# Side-chain swaps in a minibinder against DNA gyrase subunit A

Target, from bacterial DNA gyrase subunit A: MVVPQKPLYLLIVTRDGYAKRTPLEEIKPRRKGSKGASALREELKLGGAAVVSDNGDVLIVTARGRVLRTDVREIAVISRTGRGGRVIQLEEGDQVVAVLPL

Starting minibinder, 93 residues: SKKNWDLEGLSEDEMLDLLEEQFEIAFKLYKEARKDPKDKKAKKEIEDTYSNVSSLVKALKNLPDKSSEAIIDIVVGKELLKMLKEALERMNQ

Modelled complex:
Amino acid sequence: MVVPQKPLYLLIVTRDGYAKRTPLEEIKPRRKGSKGASALREELKLGGAAVVSDNGDVLIVTARGRVLRTDVREIAVISRTGRGGRVIQLEEGDQVVAVLPL
Amino acid sequence: SKKNWDLEGLSEDEMLDLLEEQFEIAFKLYKEARKDPKDKKAKKEIEDTYSNVSSLVKALKNLPDKSSEAIIDIVVGKELLKMLKEALERMNQ
Repeated sequence: MVVPQKPLYLLIVTRDGYAKRTPLEEIKPRRKGSKGASALREELKLGGAAVVSDNGDVLIVTARGRVLRTDVREIAVISRTGRGGRVIQLEEGDQVVAVLPL
Repeated sequence: SKKNWDLEGLSEDEMLDLLEEQFEIAFKLYKEARKDPKDKKAKKEIEDTYSNVSSLVKALKNLPDKSSEAIIDIVVGKELLKMLKEALERMNQ
């Protein structure tokens, strides 16, 4: 009996409420000697991250106590360098602080 | 192969470089094991890679003030540990 391989994604949500899913296999080794100078790392303001499949829900939690429940299928699958789309509109001074897969 | 890194002597960036190299190996091993689960020749390599990923994830989790990249690699590493364990369990059937 063979269990089907489920597709897996790295879900990233930024502090200001943008989200994307990137196929897990797109995580590649960095070039040796390229210390933390990546423009992506300097620009990434991480609110939360999780590994998710192609279905199911996640909770997005904010510092001011908002909780959004959304279906992972509504979060675009984008390459690691892509921006992603807005999934939550935040009030001024709020930020995403956690992402919790269900 | 199993690695015996001196983790206390490594910077966060060095740990991330090593961990991401192990990710590439882990993904390859997982794919091969799912393709042919009765071929047990890779069992030791999977066990070694599991140990390598586990030790780096543990070391990274203990760092204060981790970068976003370290947080992401911890999340990915934990999932790969589950996947490698699943592959080993199927080989033992």

The starting design met the target with two helices. Binder helix 1 lay along target L24, E25, I27, P29 and R30, with acidic side chains gathered around the arginine, and its far end reached target V3 and Q5. Binder helix 3 covered a hydrophobic surface that included target L8, L10, L46, A49, A50 and V51, and also touched target R41.

Nothing was measured in the lab: all structures and outcomes here were computed. Each variant carried one swap on the current lead, the best design up to that point.

## M83Y

For the M83Y variant, predicted affinity declined. On binder helix 3, methionine had rested against target L8. Tyrosine kept that contact and reached target M1 and V3, but on helix 1, binder F27 lost target L24 and binder Y30 lost target Q5. The bulkier ring may have gained its reach at the expense of the other helix's fit.

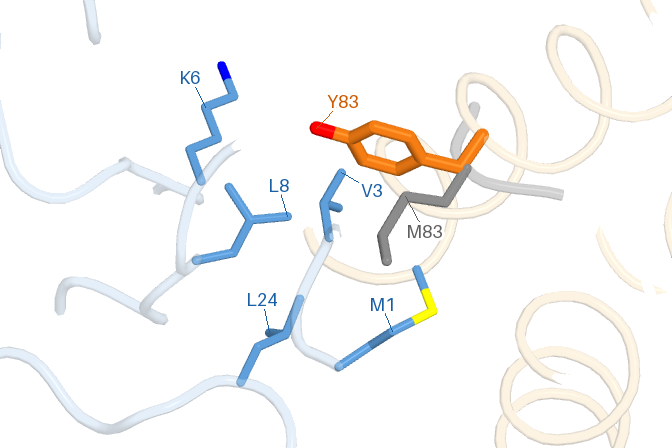
M83Y, with the old side chain in gray, the new one in orange, and target M1, V3, K6, L8 and L24 in blue. Dashes in these pictures mark polar contacts in a single prediction; the text goes by what most predictions agree on, which may be fewer bonds.

## V75I

V75I left the binder neither more nor less potent in the prediction. Like valine, isoleucine sat on target A49 and A50, so its extra methyl group found no new partner. Small contact shifts along binder helix 1 brought no net benefit, and the swap was not kept.

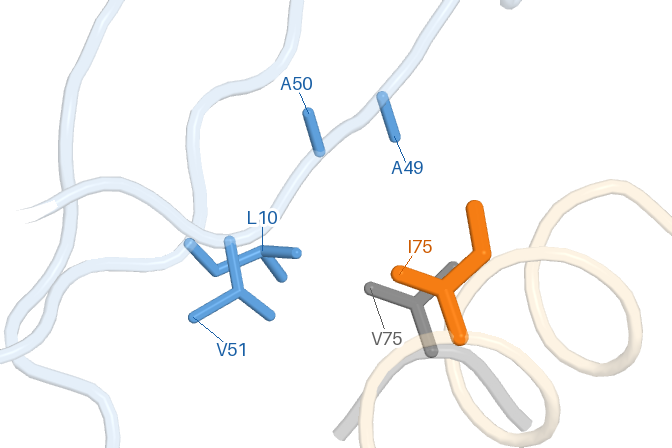
V75I beside target L10, A49, A50 and V51.

## R34E

The bottom line on R34E was that modelled binding was unaffected. Glutamate gave up arginine's hydrogen bond to the backbone of target V3 but still leaned on target Q5. Neither that bond nor the positive charge seemed to matter much at this end of helix 1. The current lead retained arginine.

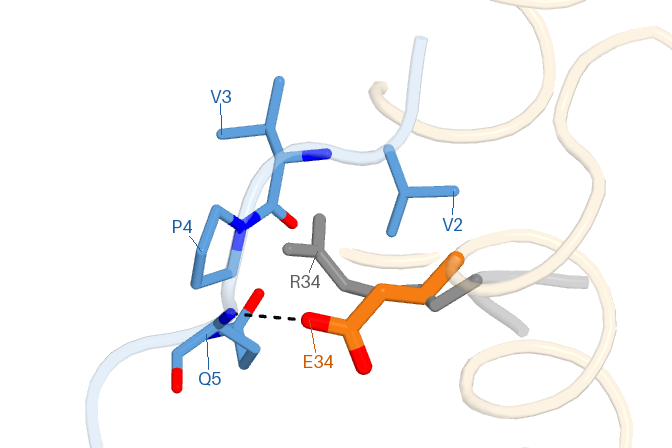
R34E with target V2, V3, P4 and Q5.

## F27R

There was reason to expect weaker binding from F27R. The phenylalanine on helix 1 had lain against target L24 and E25, whereas arginine hydrogen-bonded to the backbone of target L24 and I27. Binder Y30 and R34 also stopped packing against target Q5. The new polar bonds probably could not repay the lost packing.

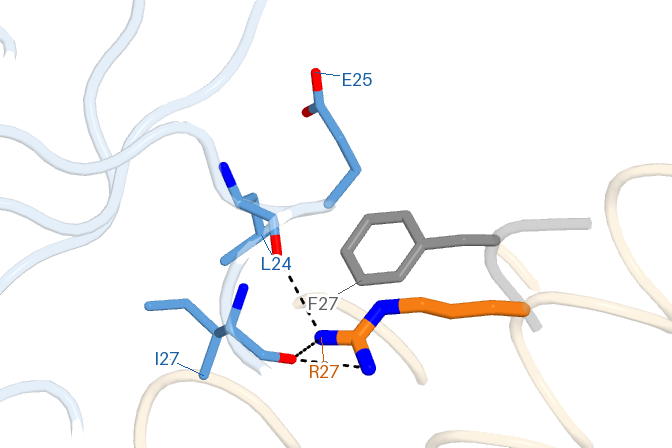
F27R next to target L24, E25 and I27.

## E69K

Introduced into this binder, E69K was a large setback for predicted binding. Glutamate on helix 3 had touched target R41; with lysine, the complex could not be modelled reliably. Repulsion between lysine and that arginine is a plausible cause, though there were no dependable contacts to confirm it.

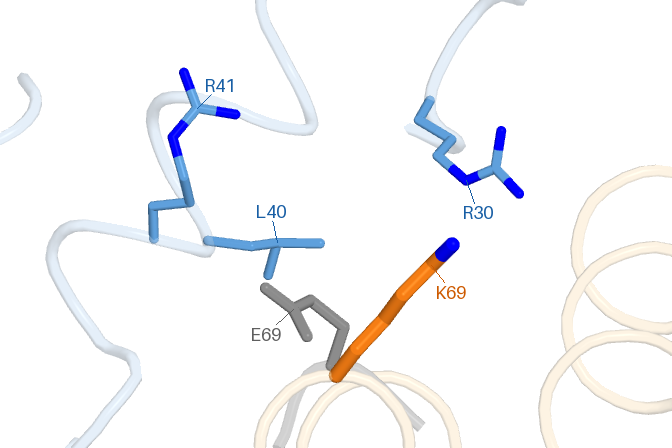
E69K with target R30, L40 and R41.

## D17N

Computed affinity held steady for the D17N variant. Aspartate had formed a salt bridge with target R30, which the neutral asparagine only grazed. The bridge may have been dispensable because binder D13 and E20 also paired with that arginine. The swap was not carried forward.

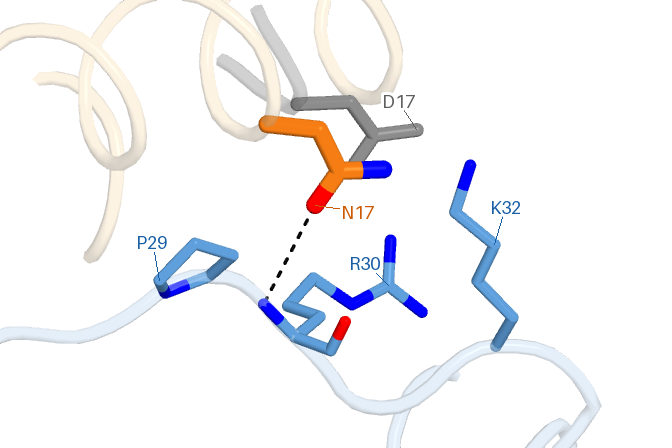
D17N near target P29, R30 and K32.

## V76I

V76I made no clear difference to the binder's predicted potency. Isoleucine preserved valine's contacts with target L10 and L24 and added target I27. This spot on helix 3 apparently had room for a larger side chain without rewarding it, and valine stayed.

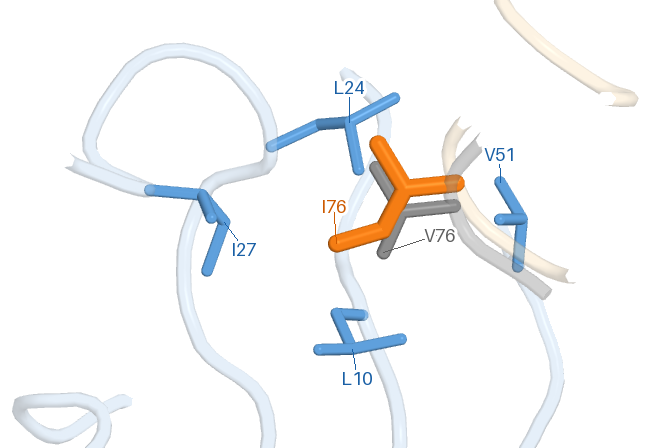
V76I among target L10, L24, I27 and V51.

## D13E

For D13E, the computed verdict was unchanged binding. Aspartate had held target R30 through a salt bridge and a backbone hydrogen bond. The longer glutamate instead packed against target K35 and formed a salt bridge there, seemingly an even trade. The starting design remained the current lead.

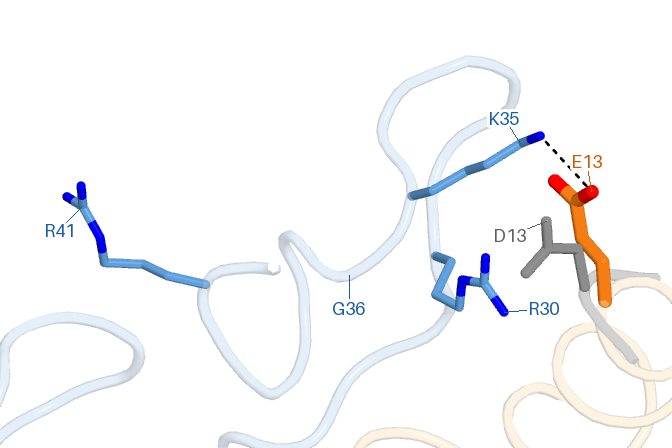
D13E with target R30, K35, G36 and R41.

## E69D

E69D was expected to make binding stronger. Where glutamate had rested on target R41, aspartate hydrogen-bonded to target S38. Binder I72 also gained a contact with target A39, while binder Y30 lost target Q5. The shorter side chain may have let helix 3 settle better while keeping a negative charge in a basic neighborhood, which would also fit the result with lysine. This variant became the current lead.

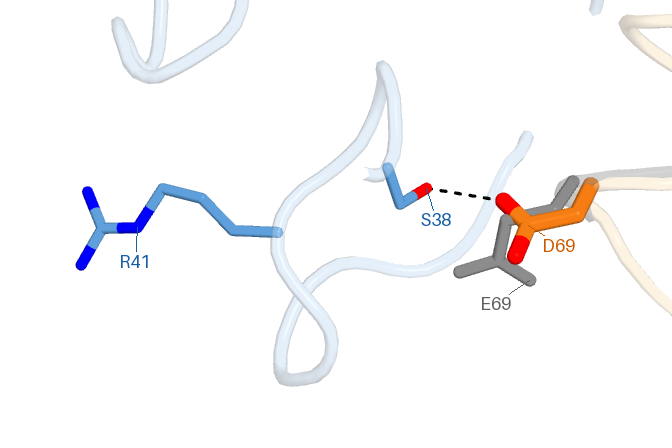
E69D beside target S38 and R41.

## F23L

Made on the E69D lead, F23L set modelled binding back. Phenylalanine had reached from helix 1 to target I27, but leucine made no consistent contact with the target. It was probably too short to span the gap, and a new contact between binder I72 and target L40 did not compensate.

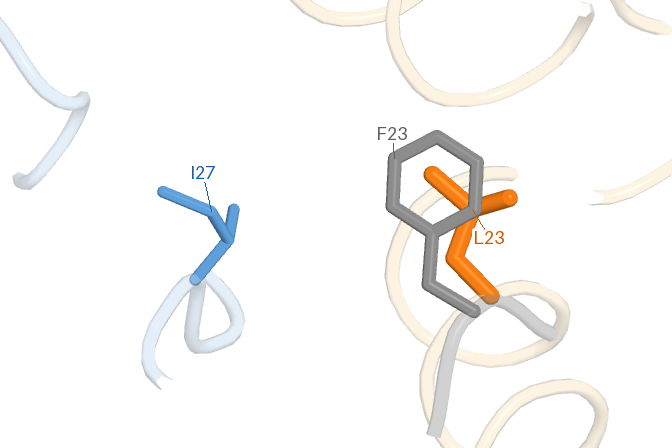
F23L with target I27.

## E20V

For the E20V variant, predicted affinity fell. Glutamate on helix 1 had lain along target P29 and R30 and hydrogen-bonded to the R30 backbone. Valine, whose side chain cannot make that bond, touched target K28 and P29 instead. Binder D69 also lost its bond to target S38, and binder I72 lost target A39, suggesting that the glutamate helped position the binder more widely.

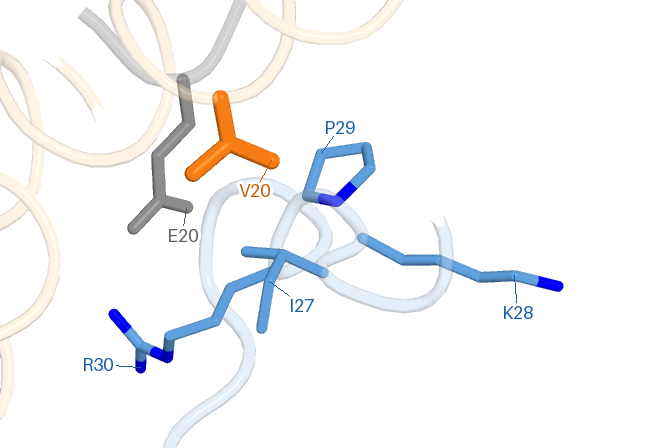
E20V alongside target I27, K28, P29 and R30.

## V75Y

V75Y rendered the binder far less potent in the prediction. Valine had fitted against target A49 and A50, but the tyrosine variant yielded no trustworthy bound arrangement. Since isoleucine had been tolerated, the likely problem was a ring too large for the place where helix 3 met these small residues.

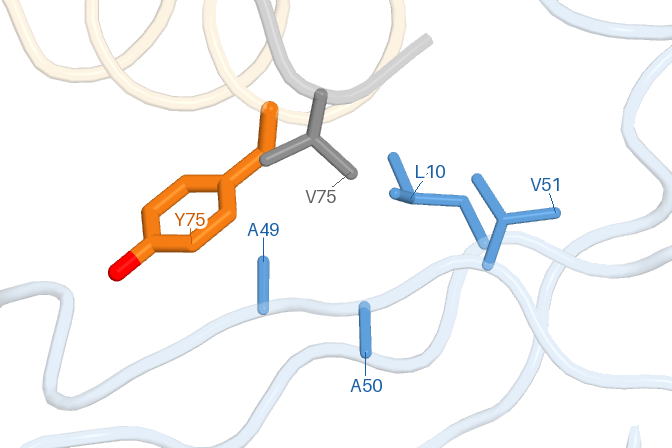
V75Y with target L10, A49, A50 and V51.

## E79L

The upshot of E79L was much poorer predicted binding. Glutamate on helix 3 had contacted target L8 and V51; with leucine, the binder's placement became uncertain. Those nonpolar neighbors might seem to suit leucine, so the contacts did not explain the result.

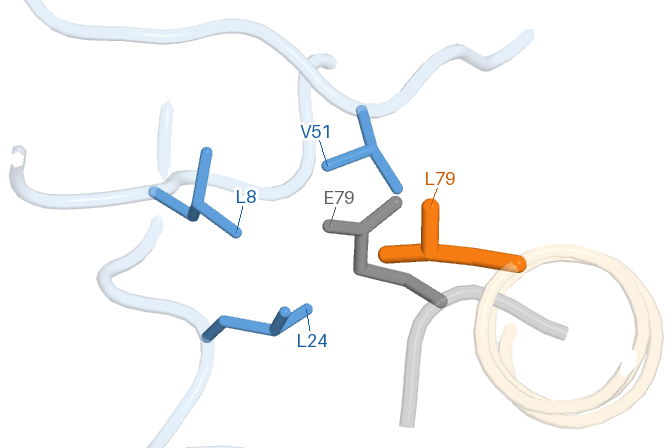
E79L with target L8, L24 and V51.

## S68D

The prediction gave reason to expect stronger binding from S68D. Aspartate kept serine's contact with target L46 and added a hydrogen bond to its backbone. A carboxylate is a good acceptor for a backbone NH, and this bond may have secured helix 3 to the target loop. The gain came even though binder F23 lost target I27 and binder I72 lost target A39. S68D joined E69D in the current lead.

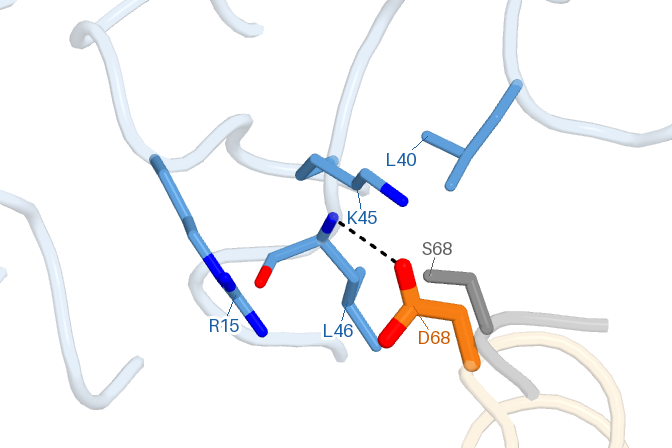
S68D near target R15, L40, K45 and L46.

## E79A

Introduced into that lead, E79A was neutral for computed binding. Alanine still touched target V51 but no longer reached target L8, and binder R90 lost target V3. Glutamate's charge and length thus appeared unnecessary, which suggested that leucine's trouble lay in something it added, perhaps branched bulk. The current lead kept glutamate.

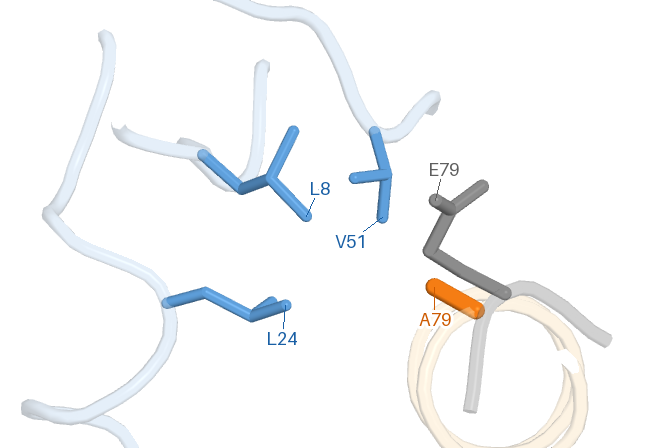
E79A beside target L8, L24 and V51.

## E79D

Modelled affinity declined for the E79D variant. Aspartate kept target V51 and lost target L8, while binder D17 gained target R31. Alanine had lost the same L8 contact harmlessly, so that alone was no explanation. Aspartate may have held its charge too near the nonpolar surface, whereas the longer glutamate could direct it toward solvent.

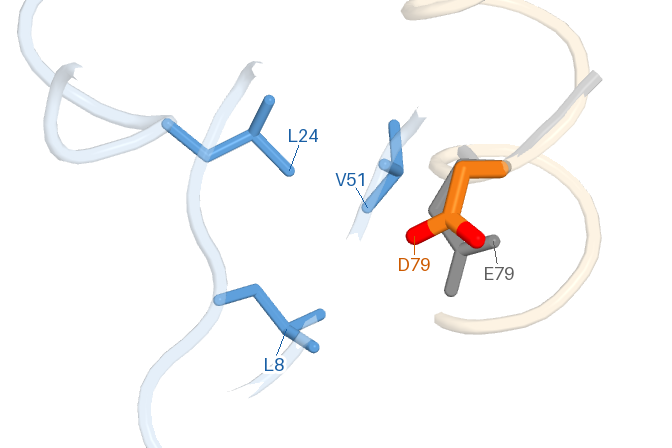
E79D next to target L8, L24 and V51.

## E20I

E20I left the binder less potent in the prediction. Isoleucine settled on target K28 and P29, giving up glutamate's packing, salt bridge and backbone hydrogen bond with target R30. Binder E24 also lost target P29, and binder R90 lost target V3. As with valine, nonpolar contact seemed a poor substitute for a polar grip on this loop.

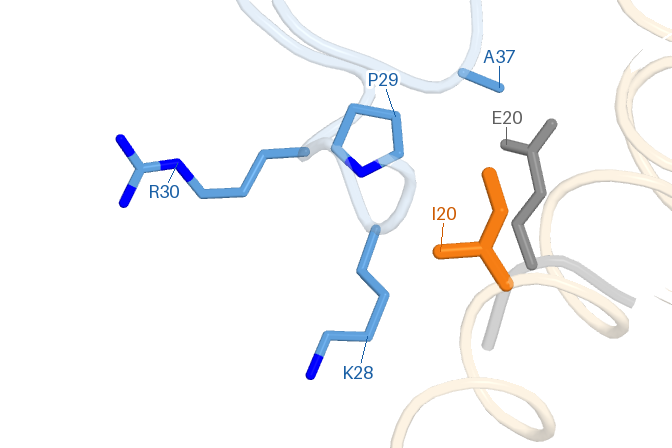
E20I with target K28, P29, R30 and A37.

## The resulting design

The best design overall carried S68D and E69D. It was predicted to bind far better than the start, and its interface was modelled with confidence.

Final sequence: SKKNWDLEGLSEDEMLDLLEEQFEIAFKLYKEARKDPKDKKAKKEIEDTYSNVSSLVKALKNLPDKSDDAIIDIVVGKELLKMLKEALERMNQ

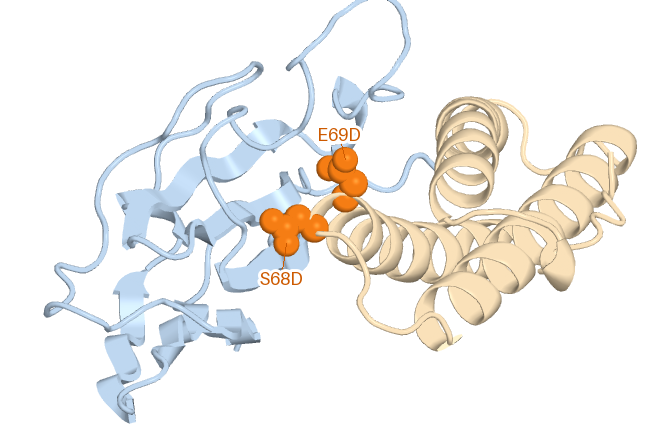
The whole final complex, with the target in pale blue, the binder in pale orange, and binder D68 and D69 as orange spheres.

## What this target wants from a binder

The predictions favored acidic side chains that could hydrogen-bond to the target's loops. Binder E20 engaged both the backbone and the charge of target R30, and binder D68 bonded to the backbone of target L46. Aspartate was also preferred at binder position 69, although its bond to target S38 was not among the final contacts.

They also favored a closely fitted nonpolar center. Binder I71 and I72, which were never varied, together covered target L10, I12 and L46, and valine or isoleucine served at binder positions 75 and 76. Phenylalanine did better than arginine at binder position 27 and better than leucine at 23, though the F23 contact did not persist. Binder positions 13, 17 and 34 each tolerated the swap tried.

The predictions argued against lysine at binder position 69, tyrosine at 75 or 83, and valine or isoleucine at 20. At position 79 they accepted glutamate or alanine but disfavored aspartate and especially leucine, so a hydrophobic neighbor on the target was not reason enough to add a larger hydrophobic side chain.